The binder covers a surface of ribosome maturation factor RimP, from Prochlorococcus marinus subsp. pastoris, where an exposed strand edge runs beside a helix. Such an edge offers backbone hydrogen bonds to a partner strand, whose side chains can then reach the helix.

Target sequence: MDKECKSNLESLLQGVAKEFNLKIHSLDILTNQNPIIVKIIICKTNKDDITLDDCSRFNNPAISVIENSNLLNCSYVLEISSQGVSDELTSERDFKTFKGFPVNVELNQKNSQIKFLNGLLYEKSKDYLAINIKGKIKKIPFNEVLKVSLCTFKD

Starting minibinder, 92 residues: QPKWLPRFFNYRTKNYPKGTKNPEPDQERFLRDILKDFVEVDLSLSIYVEEIKEILRQLPPGRVNIIEYEEDGKEYLLVRTPDGKFYLYERQ

Backbone model:
């Protein structure tokens, strides 16, 4: 894939995204994969979460643009993902909704080293975050917590 | 009825060059590879299935469409097959 062809495709797809008040955060064409993957990450310009409808409405025009470009003469997967749906837990609703889910907790360390803990989300209060690590509840002062993220589907 | 936003989702469509004949074997292979860690489950297990089905019905038929998403800590795939039928799968 030459850089001019990728750039032209990105420009056309930005036009499609704009029609739906969307923005392409990144576009990657993974040619060393079988099948080849056209990976598009979309977001909204106002930082609102992307809906499933936003992704599906973008899909058909995106396919048309790719087909008309004649860049790919093989089968491919069009993959549309949202960066507006974060795995980071920030709101009170997030911590209530995801109780019992695997989480990664990033701790703020004074010596610039980042420490991580993994466990099941138990609860969050204004003063602490509680996670279940192998059956034991650990309470962490919330002012030491830098970030809490869902871990995607631990085995 | 309130709109739902999945925490995570990937929307995938399998596509072919113009004039491709007989894409069904490749579509079957693609699905088999995607589904190898998943088990088919009853559509009623996900409260979002009917909204997602309505969205997917707006797309041209004859393609495999897959939405991967998370609900209550479980990873689901809702699949529309080329004949327009829907199946729900849950990661084991």
């Amino acid at each position: 894939m030459d850089k001019e062809c990728k750039s032209n495709l990105e420009s056309l797809l930005q036009g499609v995204a704009k029609e739906f008040n969307l923005k392409i955060h990144s576009l990657d064409i993974l040619t060393n994969q079988n099948p080849i993957i056209v990976k598009i990450i979309i977001c909204k310009t106002n930082k609102d979460d992307i809906t499933l409808d936003d992704c599906s409405r973008f899909n058909n025009p995106a396919i048309s643009v790719i087909e008309n470009s004649n860049l790919l003469n093989c089968s491919y997967v069009l993959e549309i993902s949202s960066q507006g749906v974060s795995d980071e837990l920030t709101s009170e609703r997030d911590f209530k909704t995801f109780k019992g889910f695997p989480v990664n907790v990033e701790l703020n360390q004074k010596n610039s080293q980042i420490k991580f803990l993994n466990g099941l989300l138990y609860e969050k209060s204004k003063d602490y975050l509680a996670i279940n690590i192998k059956g034991k509840i650990k309470k962490i002062p919330f002012n030491e917590v830098l970030k809490v993220s869902l871990c995607t589907f631990k085995d | 009825q309130p709109k739902w936003l999945p925490r995570f989702f990937n929307y995938r469509t399998k596509n072919y060059p113009k004039g491709t004949k007989n894409p069904e074997p490749d579509q079957e292979r693609f699905l088999r590879d995607i589904l190898k860690d998943f088990v088919e489950v009853d559509l009623s297990l996900s409260i979002y299935v009917e909204e997602i089905k309505e969205i997917l019905r707006q797309l041209p038929p004859g393609r495999v469409n897959i939405i991967e998403y998370e609900e209550d800590g479980k990873e689901y795939l809702l699949v529309r097959t080329p004949d327009g039928k829907f199946y729900l799968y849950e990661r084991q």

The binder's first strand pairs with target Tyr76, Leu78 and Ile80, while its second helix rests against target Leu52 and Asp53. All structures and changes in binding here are computed predictions, not measurements. Mutations are always in the binder, and each trial is compared with the current lead, the best design so far.

## Trial 1: P2K

Binder Pro2, in the N-terminal loop, has no lasting contact with the target. With P2K, predicted binding is essentially unchanged, and the starting design remains the current lead. The lysine hydrogen-bonds to the backbone of target Lys99 and touches Gly100 and Phe101. Contacts made by a flexible end may barely repay the cost of holding it still.

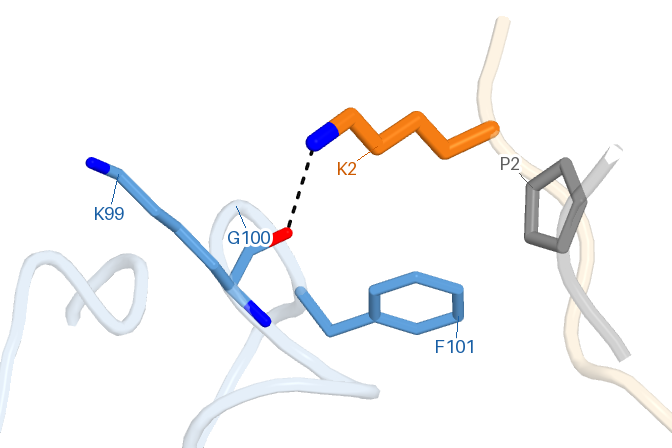
P2K near target Lys99, Gly100 and Phe101, with the old side chain gray, the new one orange and target residues blue. In every panel, a dashed line is a polar contact in that particular model; the discussion ignores those that don't recur across predictions.

## Trial 2: K14T and P17M

Binder Lys14, on the first strand, lies against target Tyr76 and Val77, and Pro17, in the following loop, against Asn73 and Cys74. The pair of mutations is predicted to impair binding and is dropped. Thr14 touches target Val77 and Glu79, while Met17 reaches Ile63, Glu67 and Tyr76 as the binder shifts. Losing proline's rigidity may disturb the end of the strand, though either mutation could be responsible.

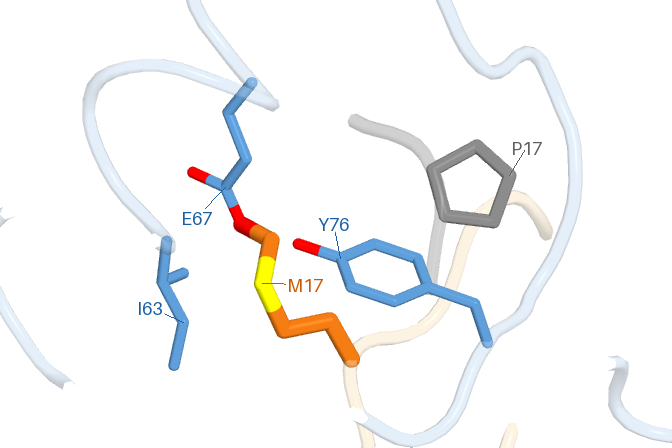
P17M with target Ile63, Glu67 and Tyr76.

## Trial 3: K14F

This time binder Lys14, the neighbor of target Tyr76 and Val77, changes alone. The modelled interface improves, and K14F is carried forward. Phe14 settles against target Pro35 and Ser75, and the binder's first helix joins in, with Asp26 hydrogen-bonding to target Ser75 and Arg29 touching Asn34. Aromatic rings pack well against proline, which may explain the gain together with the added helix contacts.

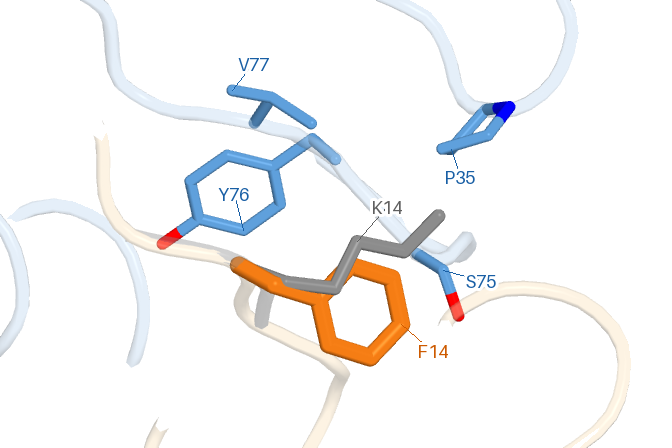
K14F with target Pro35, Ser75, Tyr76 and Val77.

## Trial 4: K3Y, R12Y, F14H and D26Y

In the binder, loop residue Lys3 has no regular partner, while strand residue Arg12 touches target Val77 and forms a salt bridge with Glu79. Phe14 and Asp26 hold the contacts just described. Together the four mutations are predicted to destabilize the complex severely, and none is kept. Tyr12 still touches target Glu79 but cannot pair with its charge, His14 moves to Val77, Tyr26 loses the hydrogen bond to Ser75, and Tyr3 stays free. Several losses probably add up as the binder moves.

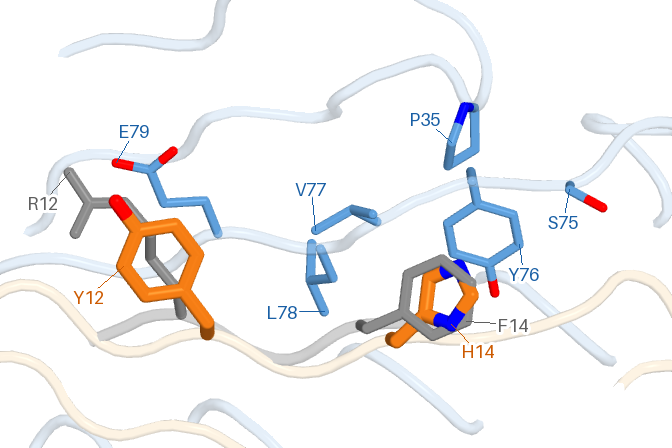
F14H and R12Y with target Pro35 and Ser75 through Glu79.

## Trial 5: N15K and R29P

Binder Asn15 ends the first strand, pairing with the backbone of target Tyr76 and touching Ile63. Arg29, in the first helix, hydrogen-bonds to target Asn34. The modelled interface deteriorates sharply, and both mutations are discarded. The binder cannot be placed reliably, so there are no new contacts to read. Proline tends to break helices, a plausible cause, but the lysine may also contribute.

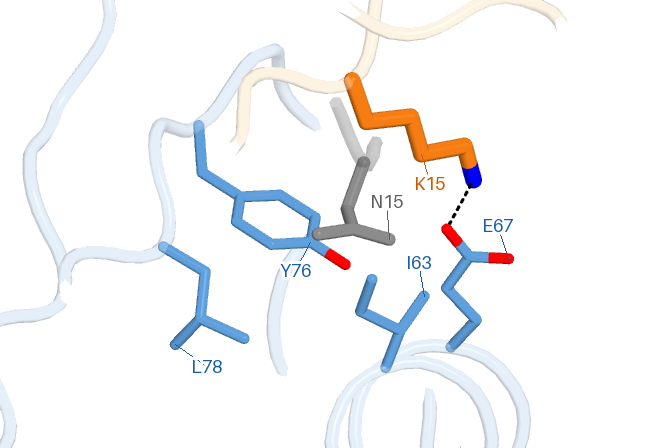
N15K with target Ile63, Glu67, Tyr76 and Leu78.

## Trial 6: Y11I and D26E

Binder Tyr11 points from the first strand toward target Leu52, Cys55, Ser56 and Asn59, and Asp26 hydrogen-bonds to Ser75. This combination is predicted to stabilize the complex and becomes the current lead. Ile11 gives up target Asn59 but keeps the other three contacts and the backbone pairing with Ile80, while Glu26 retains the bond to Ser75. Binder Gln58 and Leu59 now reach target Asn60 and Asn59. A compact, strand-favoring isoleucine may let the target helix approach more closely, although its effect is not separated from that of D26E.

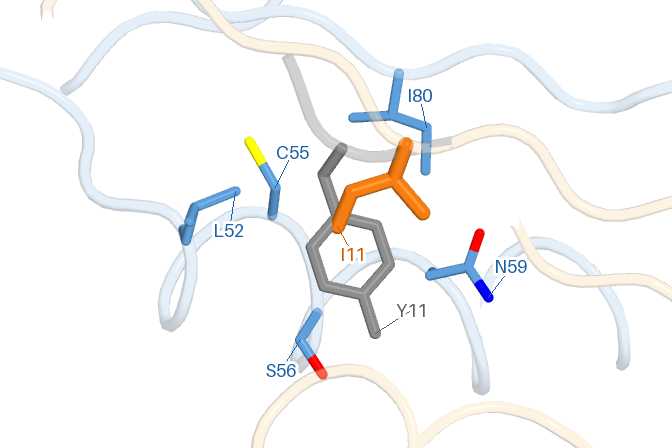
Y11I with target Leu52, Cys55, Ser56, Asn59 and Ile80.

## Trial 7: W4P and N10T

Binder Trp4, in the N-terminal loop, now lacks a consistent partner, and strand residue Asn10 touches target Ser81. Predicted binding stays level, so neither mutation is adopted. Thr10 hydrogen-bonds to target Ser81 and touches Glu79, while Pro4 remains unengaged. Gains here may be offset elsewhere, as binder Phe30 leaves target Pro35.

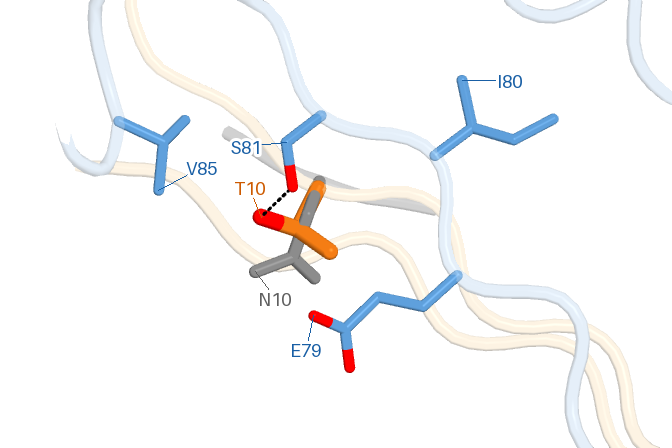
N10T with target Glu79, Ile80, Ser81 and Val85.

## Trial 8: I55L

Binder Ile55, in the second helix, rests on target Leu52 and Asp53. The modelled interface is about as good with leucine, and the current lead stands. Leu55 keeps both contacts, and its backbone hydrogen-bonds to target Ser56. The binder also shifts, lifting its Ile11 off the target helix, so the changes may cancel.

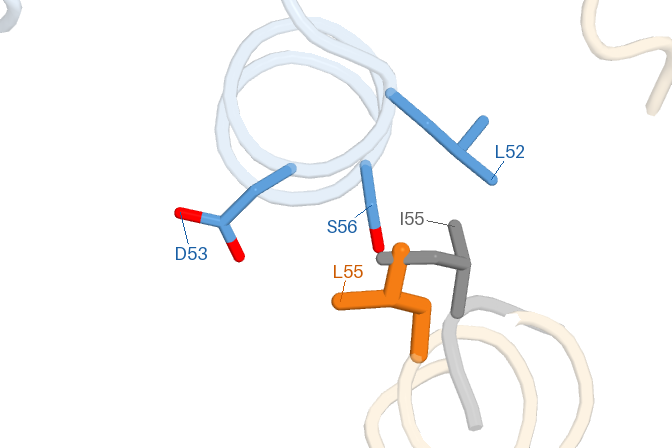
I55L with target Leu52, Asp53 and Ser56.

## Trial 9: P6M, R7L, N10L and F30I

In the binder's N-terminal loop, Pro6 is free and Arg7 touches target Phe98. Asn10 meets target Ser81, and Phe30, in the first helix, covers Pro35 and Val77. The set is predicted to impair binding slightly and is left behind. Met6 pairs with the backbone of target Val85, Leu7 bonds through its backbone to Ser82, and Leu10 spans Glu79 to Ser81. However, Ile30 loses target Val77 and binder Phe14 leaves Pro35, suggesting that the shifted arrangement sacrifices useful packing.

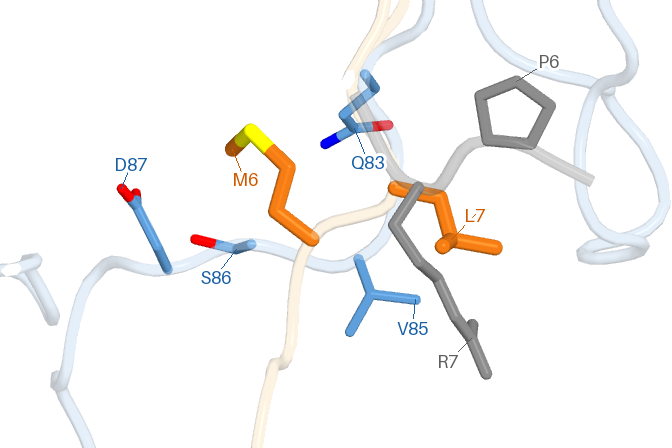
R7L and P6M with target Gln83, Val85, Ser86 and Asp87.

## Trial 10: P2K, R7I, I11F and I55L

Binder Pro2 is free and Arg7 touches target Phe98, while Ile11 and Ile55 both meet the target helix around Leu52. These mutations are predicted to destabilize the complex and are not retained. The binder moves, with Lys2 reaching target Asp155, Ile7 reaching Val85, Asn104 and Cys151, and Leu55 adding Ser56. Phe11 exchanges target Leu52 for Asn59, and binder Gln58 loses its bond to Asn60. A ring at position 11 may be too bulky, but four simultaneous changes leave that uncertain.

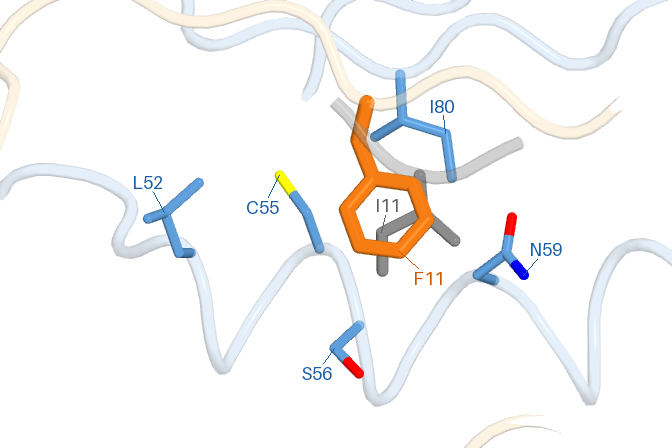
I11F with target Leu52, Cys55, Ser56, Asn59 and Ile80.

## Trial 11: G73I

Binder Gly73 sits in a loop without persistent target contacts. G73I makes no appreciable difference to predicted binding, so glycine stays. The isoleucine touches target Pro102 and Phe153, but this peripheral packing may only compensate for the loss of glycine's backbone freedom.

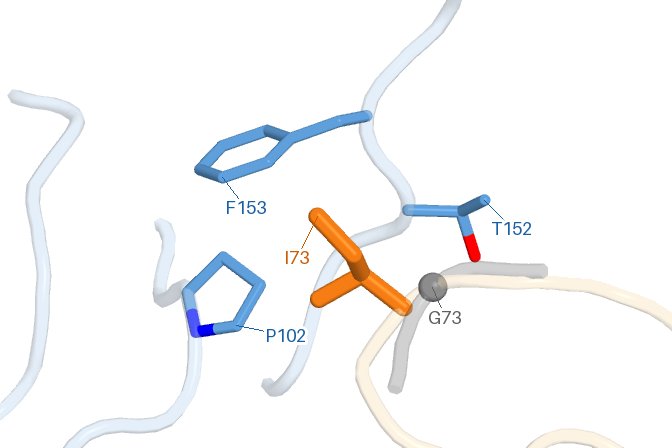
G73I with target Pro102, Thr152 and Phe153.

## Trial 12: N15F

Binder Asn15 lies against target Ile63 and Tyr76. Replacing it with phenylalanine is predicted to impair binding greatly, and asparagine is retained. Phe15 keeps the backbone bond to target Tyr76 and adds Glu67 and Leu78, but the binder is displaced: its Ile11 loses target Leu52 and Ser56, and its Thr13 loses Ile63. The large ring probably makes room for itself at the expense of the rest of the strand.

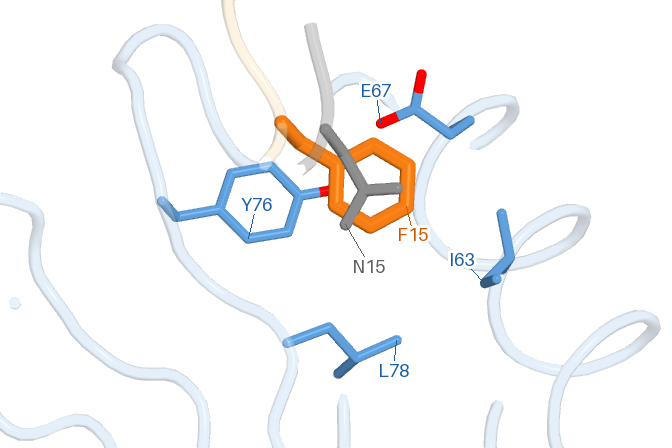
N15F with target Ile63, Glu67, Tyr76 and Leu78.

## Trial 13: P6L, F9Y, I11K and P17Y

On the binder's first strand, Phe9 nestles among target Ile50, Thr51, Leu52, Cys55 and Ser82, with Ile11 sharing Leu52 and Cys55. Pro6 is free, and Pro17 touches target Asn73 and Cys74. The modelled interface deteriorates drastically, and the set is rejected. No dependable bound arrangement emerges. Putting a hydroxyl and a charge against a largely nonpolar patch could be costly, though no single mutation can be blamed.

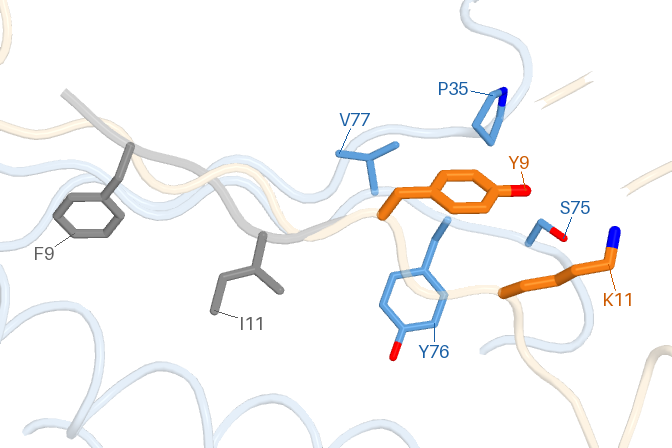
F9Y and I11K, with target Pro35, Ser75, Tyr76 and Val77 drawn.

## Trial 14: R7N

Binder Arg7 leans from its loop onto target Phe98. With asparagine there, the predicted stability of the complex hardly changes, and the current lead is kept. Asn7 only grazes target Val85, suggesting that the arginine's contact contributes little or is easily made up elsewhere.

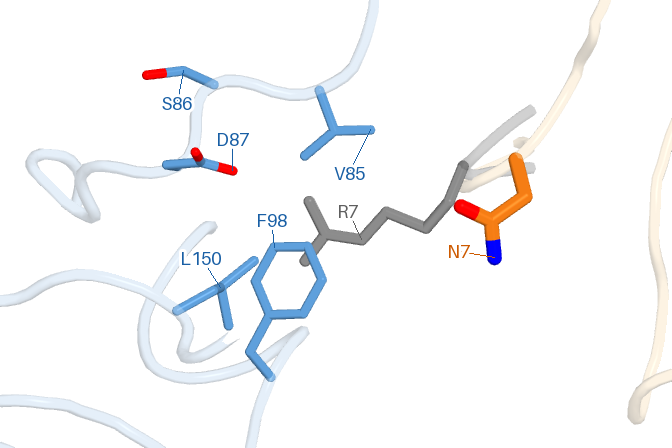
R7N with target Val85, Ser86, Asp87, Phe98 and Leu150.

## Trial 15: Q1Y and T13W

Binder Gln1 has no settled partner, whereas Thr13, in mid-strand, pairs with the backbone of target Leu78 and touches Ile63. The two mutations are predicted to destabilize the complex markedly and are dropped. Tyr1 engages target Thr97 through Gly100, and Trp13 keeps threonine's partners. Yet the binder shifts, and its Asn10, Ile11 and Asn15 each lose a contact. Crowding by tryptophan is a likely cause, though it is not tested alone.

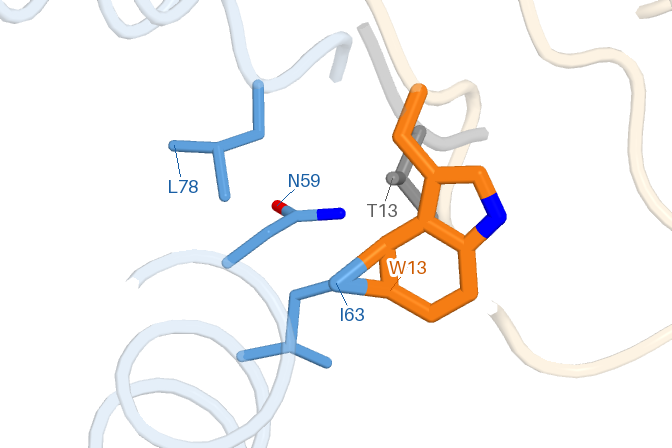
T13W with target Asn59, Ile63 and Leu78.

## Trial 16: P2K, W4P, F8N and L45A

Binder Pro2, Trp4, Phe8 and Leu45 all lie in loops, and none touches the target consistently. The combination is predicted to improve binding slightly and becomes the current lead. Lys2 and Pro4 meet target Phe101, Asn8 hydrogen-bonds to the backbone of Val85, and Ala45 remains unengaged. Binder Phe9 gains backbone bonds to target Ser82. Extended strand pairing may explain the small gain, which belongs to the four mutations as a group.

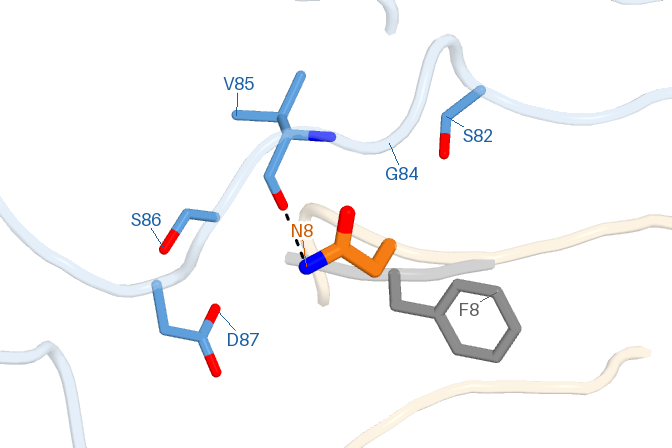
F8N with target Ser82 and Gly84 through Asp87.

## Trial 17: P4V and F14A

Binder Pro4 touches target Phe101, and Phe14 covers Pro35 and Ser75. The modelled interface holds roughly steady, and the current lead is unchanged. Val4 contacts target Phe98, Phe101 and Leu150, while Ala14 merely brushes Tyr76 and Val77. The new loop packing may compensate for the missing ring, or the ring may matter less in this background.

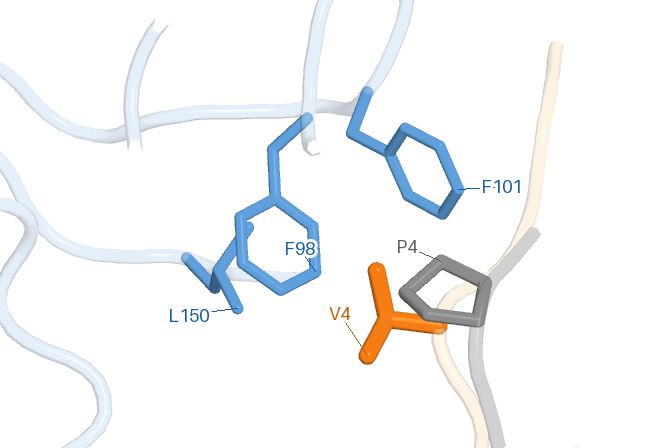
P4V with target Phe98, Phe101 and Leu150.

## What the predictions favor

The best design comes from trial 16 and carries P2K, W4P, F8N, Y11I, K14F, D26E and L45A. It is predicted to bind far better than the start, and its interface is modelled with confidence.

Final sequence: QKKPLPRNFNIRTFNYPKGTKNPEPEQERFLRDILKDFVEVDLSASIYVEEIKEILRQLPPGRVNIIEYEEDGKEYLLVRTPDGKFYLYERQ

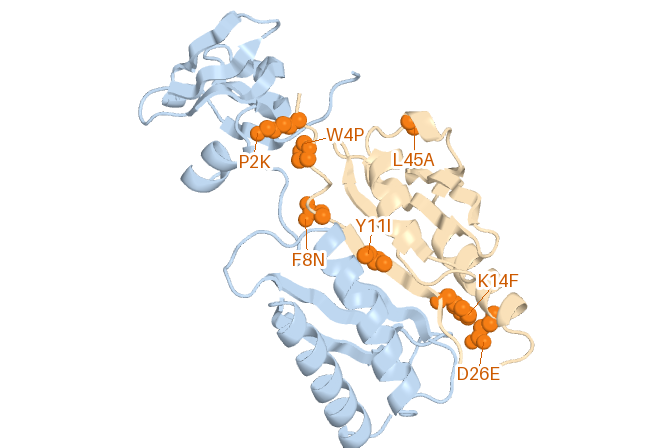
The whole final complex, with the target pale blue, the binder pale orange and side chains that differ from the start as orange spheres.

The predictions favor a binder strand, positions 9 to 15, paired along target Tyr76 to Ser82. Facing the target helix, they favor nonpolar Phe9 and compact Ile11 against target Leu52 and Cys55, followed by small Thr13 and Asn15 beside target Ile63. On the other face, binder Arg12 supplies a positive charge for target Glu79. Phenylalanine at binder position 14, near target Pro35, is preferred to lysine, although alanine is tolerated alongside P4V. Binder Glu26 adds a hydrogen bond to target Ser75, and nonpolar Phe30 and Ile55 flank the binder strand.

Added loop contacts bring little predicted benefit. The clearest thing to avoid is a bulky ring at binder position 15. Combined mutations also caution against bulk at 13, a ring or charge at 11, loss of the charge at 12, and proline in the first helix. Above all, the predictions favor side chains that leave the paired strand seated against the target.